Target, Stage II sporulation protein AA (anti-sigma F factor antagonist) from Paenibacillus: MSEQPLQIETRKFPSGMVLKLEGDLSKAAEGKLIAGFEQESELGRSIRFLALDLTKVDYINSGGMAVLIRLARMGSKAGVHTFAWGITPHYEKLFRMVGLTEFMMIYPNEFAVMQRIEALEL

Starting minibinder: MTFDEEIDELIYKLEEALEQLENIEKKHKLSKEEKKIIEKFIKGIAESVRILMYMPDNEEGRKSLKILKKKIEILLKEARKYIKKFQN

The two are predicted to dock like this:
């Protein structure tokens, strides 16, 4: 069944970016999420941090899980610290089961992530 | 097909099967034996994803991927056959 297009709002800062996702996370998101990351790399931009705001993501299907895993693998290979917040305990359990939490650190909110980023920048 | 593309494709197939198995667990009254079988498939699939996430892009990794891919294809074939039992 086709999913609704995911809306992505990007907020950039000197060392990284925050992606605010809204809607259903599915395979359809692959182009926006993966191509955006690849474009930054191809332009010679070296981000250190990638943060995903999943607060307005209502549903993540198998395609969406695969896209997140791909993004986390790409980040890990590039030395990028990846963070996420705003997921339910159900999705956090799924992330942990497949090992995604080893490549994408889950925090309670954006404030906690930004404090961690500040600590890593020191 | 590149190394990373092959891994990405395998992960997608594994996640698709995982979702179907979890849906069966949530939507059906399962016997003790059926729960055990489904949980065994779920564990095998999740472990495969974890191994793929750590696969190095070098000669040893490519050799390991060829072997793992065959095991994954067998696992997926068996899992999909079992899933079909619940689709009618």
């Amino acid at each position: 069944m086709s999913e609704q297009p995911l809306q992505i709002e990007t907020r950039k800062f000197p060392s990284g970016m925050v992606l605010k996702l809204e809607g259903d996370l599915s395979k359809a998101a692959e182009g926006k999420l993966i191509a955006g990351f690849e474009q930054e790399s191809e332009l010679g931009r070296s981000i250190r941090f990638l943060a995903l705001d999943l607060t307005k993501v209502d549903y993540i299907n198998s395609g969406g899980m695969a896209v997140l895993i791909r993004l986390a693998r790409m980040g890990s290979k590039a030395g990028v610290h990846t963070f996420a917040w705003g997921i339910t305990p159900h999705y956090e359990k799924l992330f942990r089961m497949v090992g995604l939490t080893e490549f994408m650190m889950i925090y309670p909110n954006e404030f906690a992530v930004m404090q961690r980023i500040e600590a890593l920048e020191l | 097909m590149t190394f990373d593309e092959e891994i990405d494709e395998l992960i997608y197939k594994l996640e698709e099967a995982l979702e179907q198995l979890e849906n069966i667990e949530k939507k059906h009254k399962l016997s003790k034996e059926e729960k055990k079988i489904i949980e065994k498939f779920i564990k095998g699939i999740a472990e495969s994803v974890r191994i793929l996430m750590y696969m190095p892009d070098n000669e040893e990794g490519r050799k390991s991927l060829k072997i793992l891919k065959k095991k994954i294809e067998i696992l997926l074939k068996e899992a999909r056959k079992y899933i079909k039992k619940f689709q009618n």

Nothing here is measured: the structures and all effects on binding are computed predictions.

## Variant 1: p.Arg50Lys

In the binder's second helix, Arg50 hydrogen-bonds to the backbone of target Arg96, rests against Gly99 and forms a salt bridge with Glu102. Substituting lysine is expected to reduce affinity, so the starting sequence remains the working design. The variant has no reliable placement on the target. Since lysine keeps the positive charge, arginine's flat, hydrogen-bonding end may matter more than charge alone.

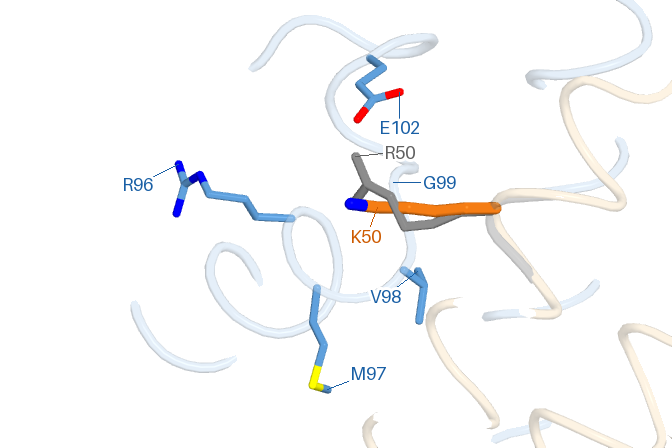
p.Arg50Lys laid onto the earlier pose, with the old side chain gray, the new one orange, and target Arg96, Gly99 and Glu102 blue. These views use one predicted model apiece and draw its polar contacts as dashes; the description keeps to bonds found in a majority of the models.

## Variant 2: p.Ile42Gln and p.Arg50Glu

Both substitutions fall in helix 2, where Ile42 grazes target Met97 and Arg50 pairs with target Glu102. Predicted affinity decreases sharply, and the binding geometry is uncertain. A glutamate near Glu102 could be repelled, although the two effects cannot be separated.

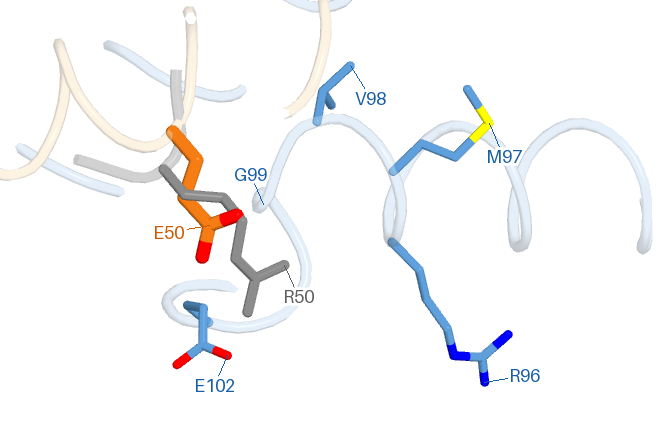
p.Arg50Glu beside target Arg96, Gly99 and Glu102.

## Variant 3: p.Arg50Ala

Alanine replaces the binder arginine that reaches target Arg96, Gly99 and Glu102. This variant is expected to be a much weaker binder. Its contacts cannot be assigned, but a methyl group is probably too small to span this surface.

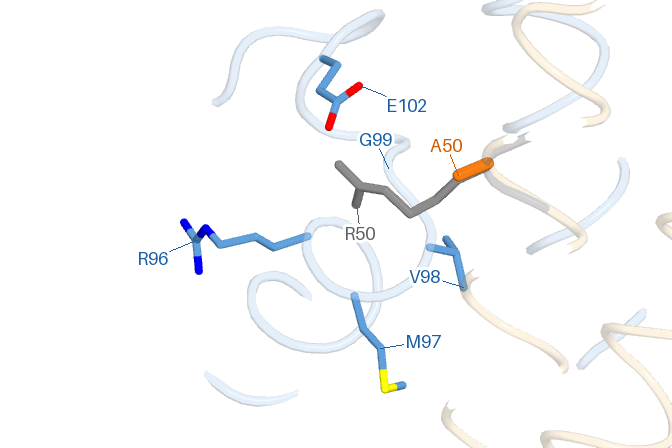
p.Arg50Ala overlaid on the earlier pose, near target Arg96, Gly99 and Glu102.

## Variant 4: p.Glu22Gln and p.Met53Leu

Binder Glu22, in helix 1, skims target Leu94 and Met97, while Met53, in helix 2, sits against target Ile69, Arg73, Leu100 and Phe103. The pair of substitutions is computed to be favorable, and both enter the working design. Gln22 makes the same light contacts, and Leu53 trades Leu100 for Gly99 while keeping the rest. The less flexible leucine may suit this largely nonpolar patch, though removing the charge at position 22 could also contribute.

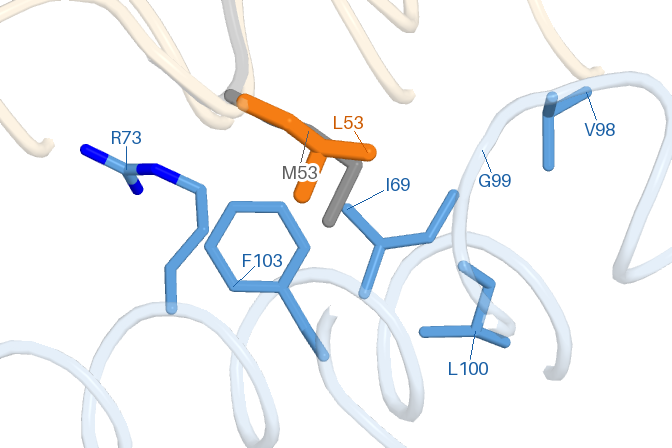
p.Met53Leu among target Ile69, Arg73, Gly99, Leu100 and Phe103.

## Variant 5: p.Arg50Lys

Lysine is tried in the updated working design, where Arg50 only brushes the target from Arg96 to Gly99. The modelled interaction gets much weaker. Lys50 does lie against target Val98 and Gly99, so the contacts do not explain the loss.

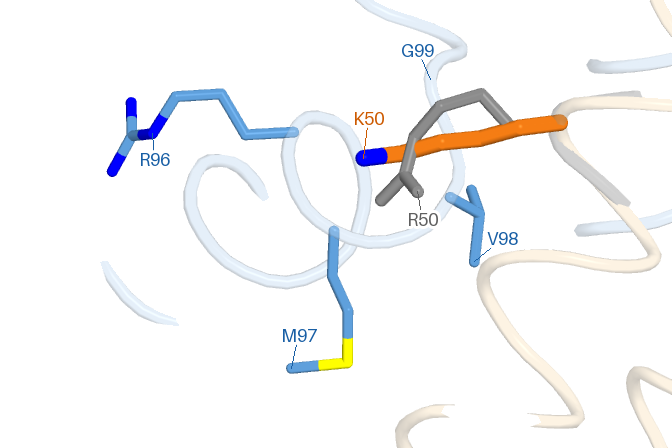
p.Arg50Lys with target Arg96, Met97, Val98 and Gly99.

## Variant 6: p.Asp8Trp

Asp8, in binder helix 1, leans on target Arg70 and forms salt bridges with it and Arg73. Tryptophan here is expected to reduce affinity greatly. No dependable pose emerges, plausibly because a bulky, neutral ring cannot replace the charge pairing.

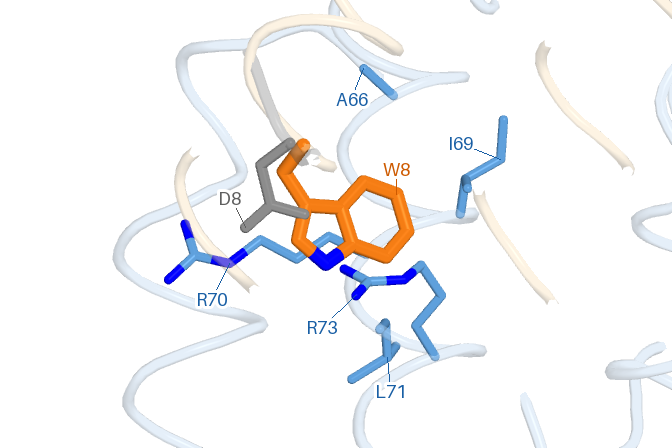
p.Asp8Trp superimposed on the earlier pose, by target Arg70 and Arg73.

## Variant 7: p.Glu19His

Further along helix 1, Glu19 nestles against target Asn61 and Ser62, hydrogen-bonding to the serine's backbone and side chain. Histidine is computed to be highly unfavorable, and the binder's position is unresolved. The ring probably cannot reproduce the way a carboxylate accepts these bonds.

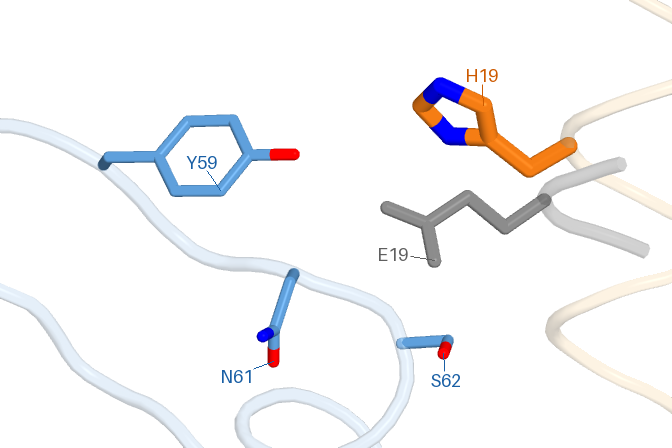
p.Glu19His near target Tyr59, Asn61 and Ser62.

## Variant 8: p.Glu19Asp

This substitution shortens the binder acid bonded to target Ser62 by one methylene group. Predicted affinity decreases steeply. There is no trustworthy pose to inspect, but with the charge preserved, reach appears to matter here.

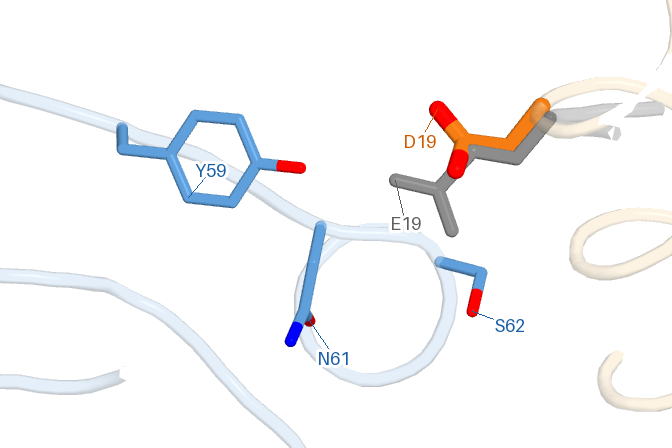
p.Glu19Asp with target Tyr59, Asn61 and Ser62.

## Variant 9: p.Val49Ala

Val49, in binder helix 2, makes a nonpolar contact with target Val98. With alanine, the modelled interaction gets weaker. The binder adopts a different pose, in which Ala49 meets target Met97 instead. Valine's bulk may help seat the helix.

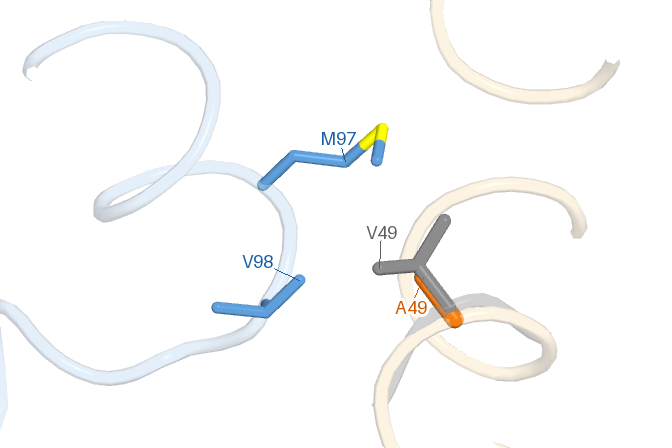
p.Val49Ala by target Met97 and Val98, with the old binder laid onto the new pose.

## Variant 10: p.Asp8Pro and p.Glu15Asp

In helix 1, Asp8 pairs with target Arg70 and Arg73, and Glu15 lies across target Ser62, Met65 and Ile69. The double variant is expected to be a far weaker binder and cannot be placed with confidence. Proline removes an acid and may distort the helix, while aspartate has less reach; either could be responsible.

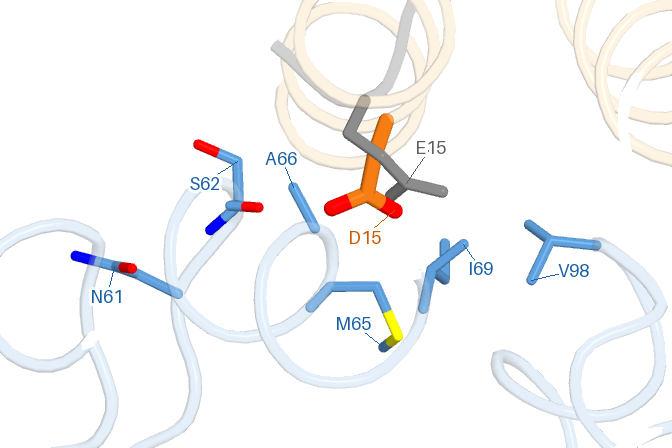
p.Glu15Asp near target Ser62, Met65 and Ile69.

## Variant 11: p.Asp4Lys and p.Leu53Val

Binder Asp4, early in helix 1, forms salt bridges with target Arg73 and Lys77, and binder Leu53 touches target Ile69, Arg73, Gly99 and Phe103. Together, the substitutions are computed to be very unfavorable. The arrangement of the complex is unclear. Charge repulsion at position 4 and looser packing at position 53 are both plausible causes.

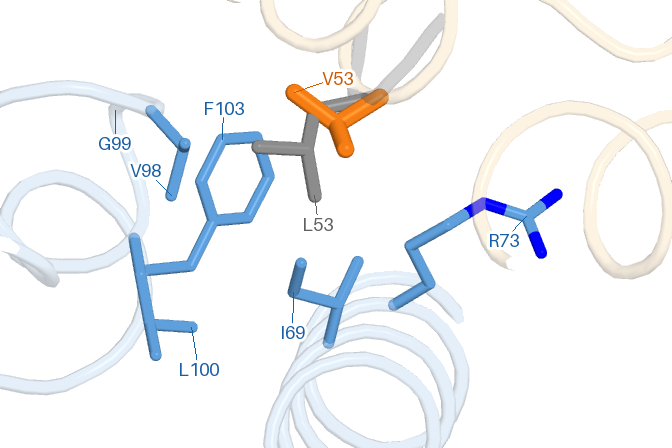
p.Leu53Val overlaid on the earlier pose, among target Ile69, Arg73, Gly99 and Phe103.

## Variant 12: p.Tyr54Lys

Late in binder helix 2, Tyr54 hydrogen-bonds to target Glu102 and rests against it and Phe103. Lysine is expected to enhance affinity greatly and joins the working design. Lys54 forms a salt bridge with Glu102 while still touching Phe103, and Asp57, in a binder loop, gains a salt bridge to target Lys77. Better charge matching likely explains the gain, with lysine's carbon chain preserving some packing.

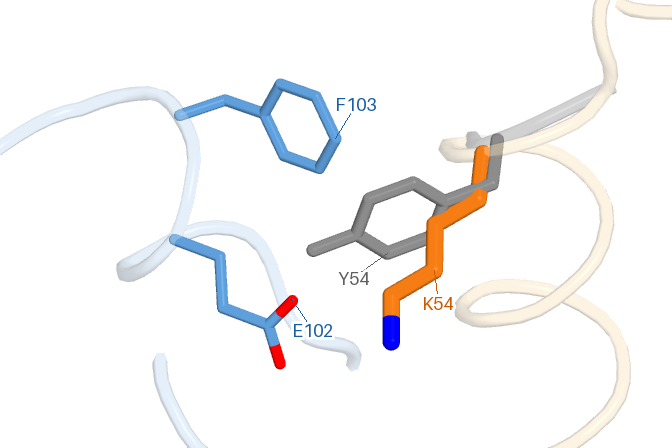
p.Tyr54Lys beside target Glu102 and Phe103.

## Variant 13: p.Asp4Glu and p.Ala46Asn

Binder Asp4 pairs with target Arg73 and Lys77, while Ala46, in helix 2, abuts target Met97. Changing both makes the modelled interaction much weaker and leaves the pose in doubt. The larger, polar asparagine may crowd Met97, or the longer acid may misalign the salt bridges.

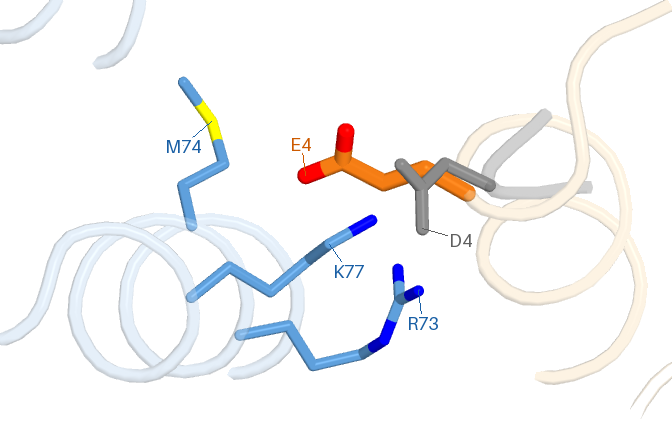
p.Asp4Glu laid onto the earlier pose, with target Arg73, Met74 and Lys77.

## Variant 14: p.Glu15His and p.Ile42Ala

Binder Glu15 contacts target Ser62, Met65 and Ile69, whereas binder Ile42 only just reaches target Met97. These substitutions bring a large decrease in predicted affinity, with no reliable contacts to examine. A rigid ring may fit poorly at position 15, or trimming Ile42 may loosen the binder's own packing.

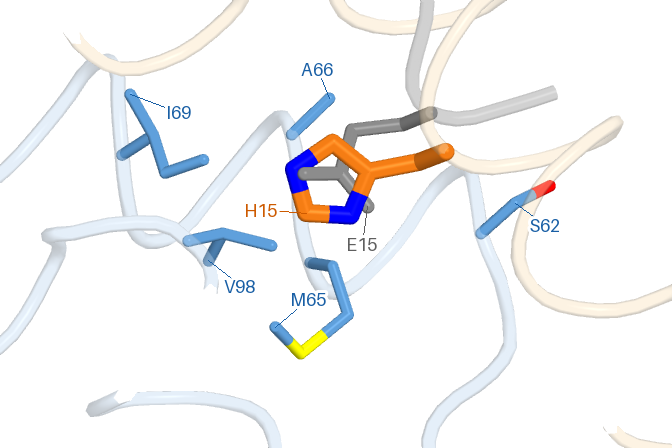
p.Glu15His by target Ser62, Met65 and Ile69.

## Variant 15: p.Tyr12Arg

Tyr12, in binder helix 1, covers target Lys27, Gly63 and Ala66. The arginine variant is expected to be a much weaker binder, and its placement is uncertain. An aromatic ring probably suits the surface left open by small Gly63 and Ala66, and Lys27 may repel a positive charge.

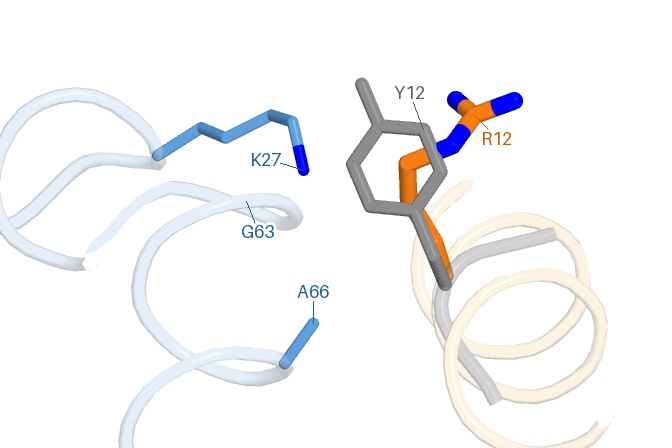
p.Tyr12Arg with target Lys27, Gly63 and Ala66.

## Variant 16: p.Arg50Ser

In the working design, Arg50 now hydrogen-bonds to the backbone of target Met97 and lies along Val98 and Gly99. Serine is computed to be strongly unfavorable. It makes only glancing contact with Val98 and Gly99 and loses the hydrogen bond, presumably because it is too short.

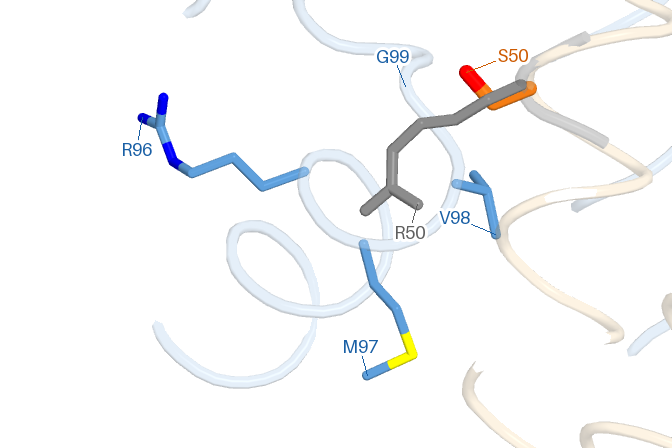
p.Arg50Ser near target Met97, Val98 and Gly99.

## Variant 17: p.Glu15Met

Binder Glu15 sits against target Ser62, Met65 and Ile69 without forming a salt bridge. With methionine, predicted affinity increases, and the substitution is carried forward. Met15 keeps those contacts and adds target Val98. A flexible, uncharged chain likely suits this mostly hydrophobic patch, avoiding the cost of drawing a carboxylate out of water.

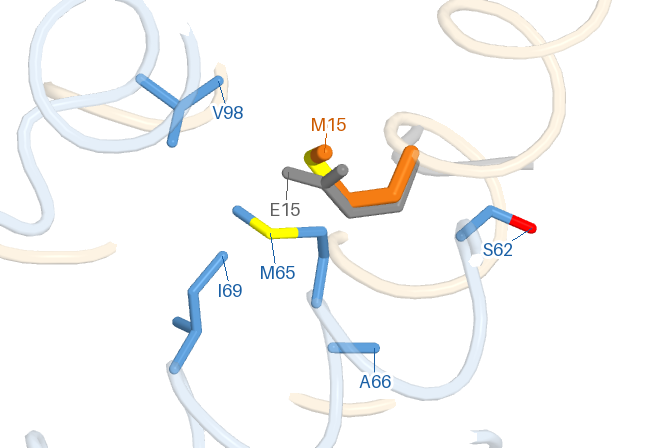
p.Glu15Met among target Ser62, Met65, Ile69 and Val98.

## Variant 18: p.Ile7Glu

Ile7, in binder helix 1, leans against target Arg73. Glutamate here is expected to reduce affinity. Yet Glu7 keeps that contact and adds a salt bridge to Arg73, and binder Ile11 gains contact with target Ala66. The contacts do not account for the decrease.

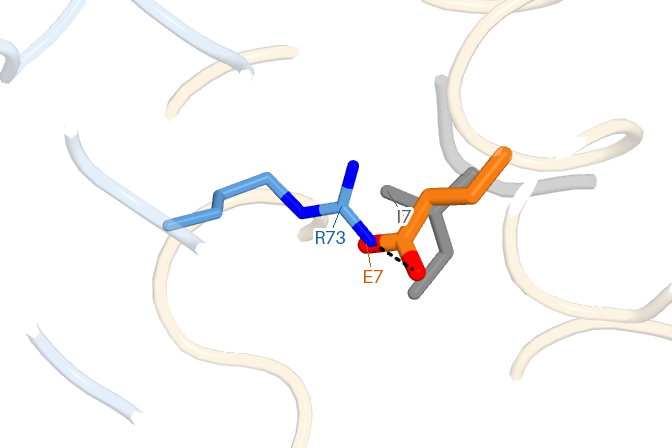
p.Ile7Glu beside target Arg73.

## Variant 19: p.Arg50Tyr

Tyrosine replaces the binder arginine that bonds to the target's Met97 backbone and covers Val98 and Gly99. Predicted affinity is essentially unchanged, and the working design keeps arginine. Tyr50 rests on Gly99 and hydrogen-bonds to target Glu102, suggesting that a large side chain with a flat, hydrogen-bonding end can serve without a positive charge.

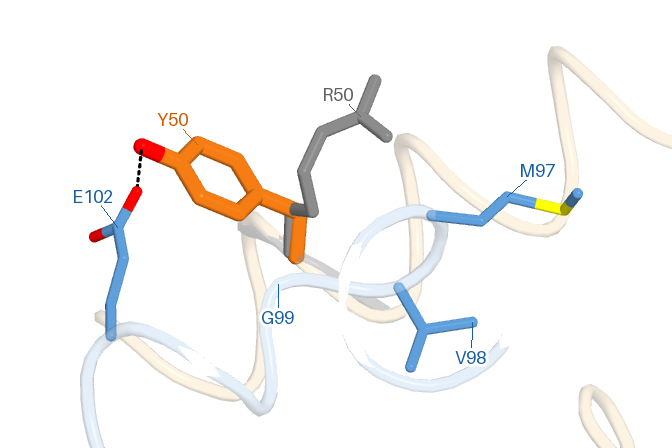
p.Arg50Tyr with target Met97, Val98, Gly99 and Glu102.

## What the predictions favor

The best design carries p.Glu15Met, p.Glu22Gln, p.Met53Leu and p.Tyr54Lys. Its interface is modelled with confidence, and it is expected to be a much stronger binder than the starting design.

Final sequence: MTFDEEIDELIYKLMEALEQLQNIEKKHKLSKEEKKIIEKFIKGIAESVRILLKMPDNEEGRKSLKILKKKIEILLKEARKYIKKFQN

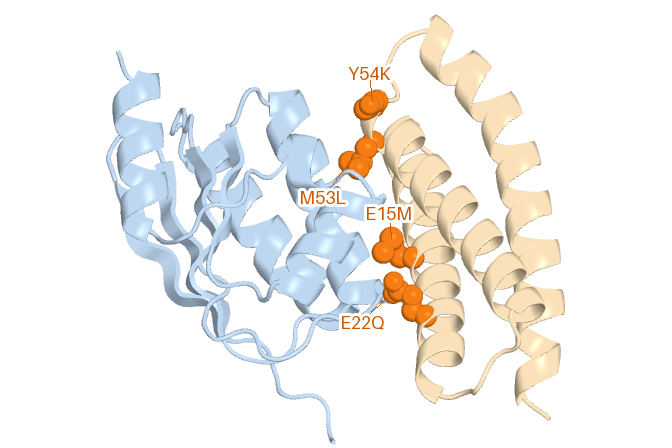
The final complex, with the target pale blue, the binder pale orange and side chains that differ from the start as orange spheres.

The predictions favor a nonpolar center flanked by matched charges. Binder Ile11, Met15, Ala46, Val49 and Leu53 cover target Met65, Ile69, Met97, Val98 and Phe103, although leucine's benefit is seen only together with Gln22. Acids at binder positions 4, 8 and 57 meet target Arg70, Arg73 and Lys77, and lysine at 54 complements target Glu102. Also favored in the binder are tyrosine at 12, glutamate at 19 to reach target Ser62, and arginine or tyrosine at 50.

They disfavor lysine or small residues at binder position 50, aspartate or histidine at 19, alanine at 49, tryptophan at 8 and arginine at 12. They also count against glutamate at 7, where an added salt bridge still comes with lower predicted affinity.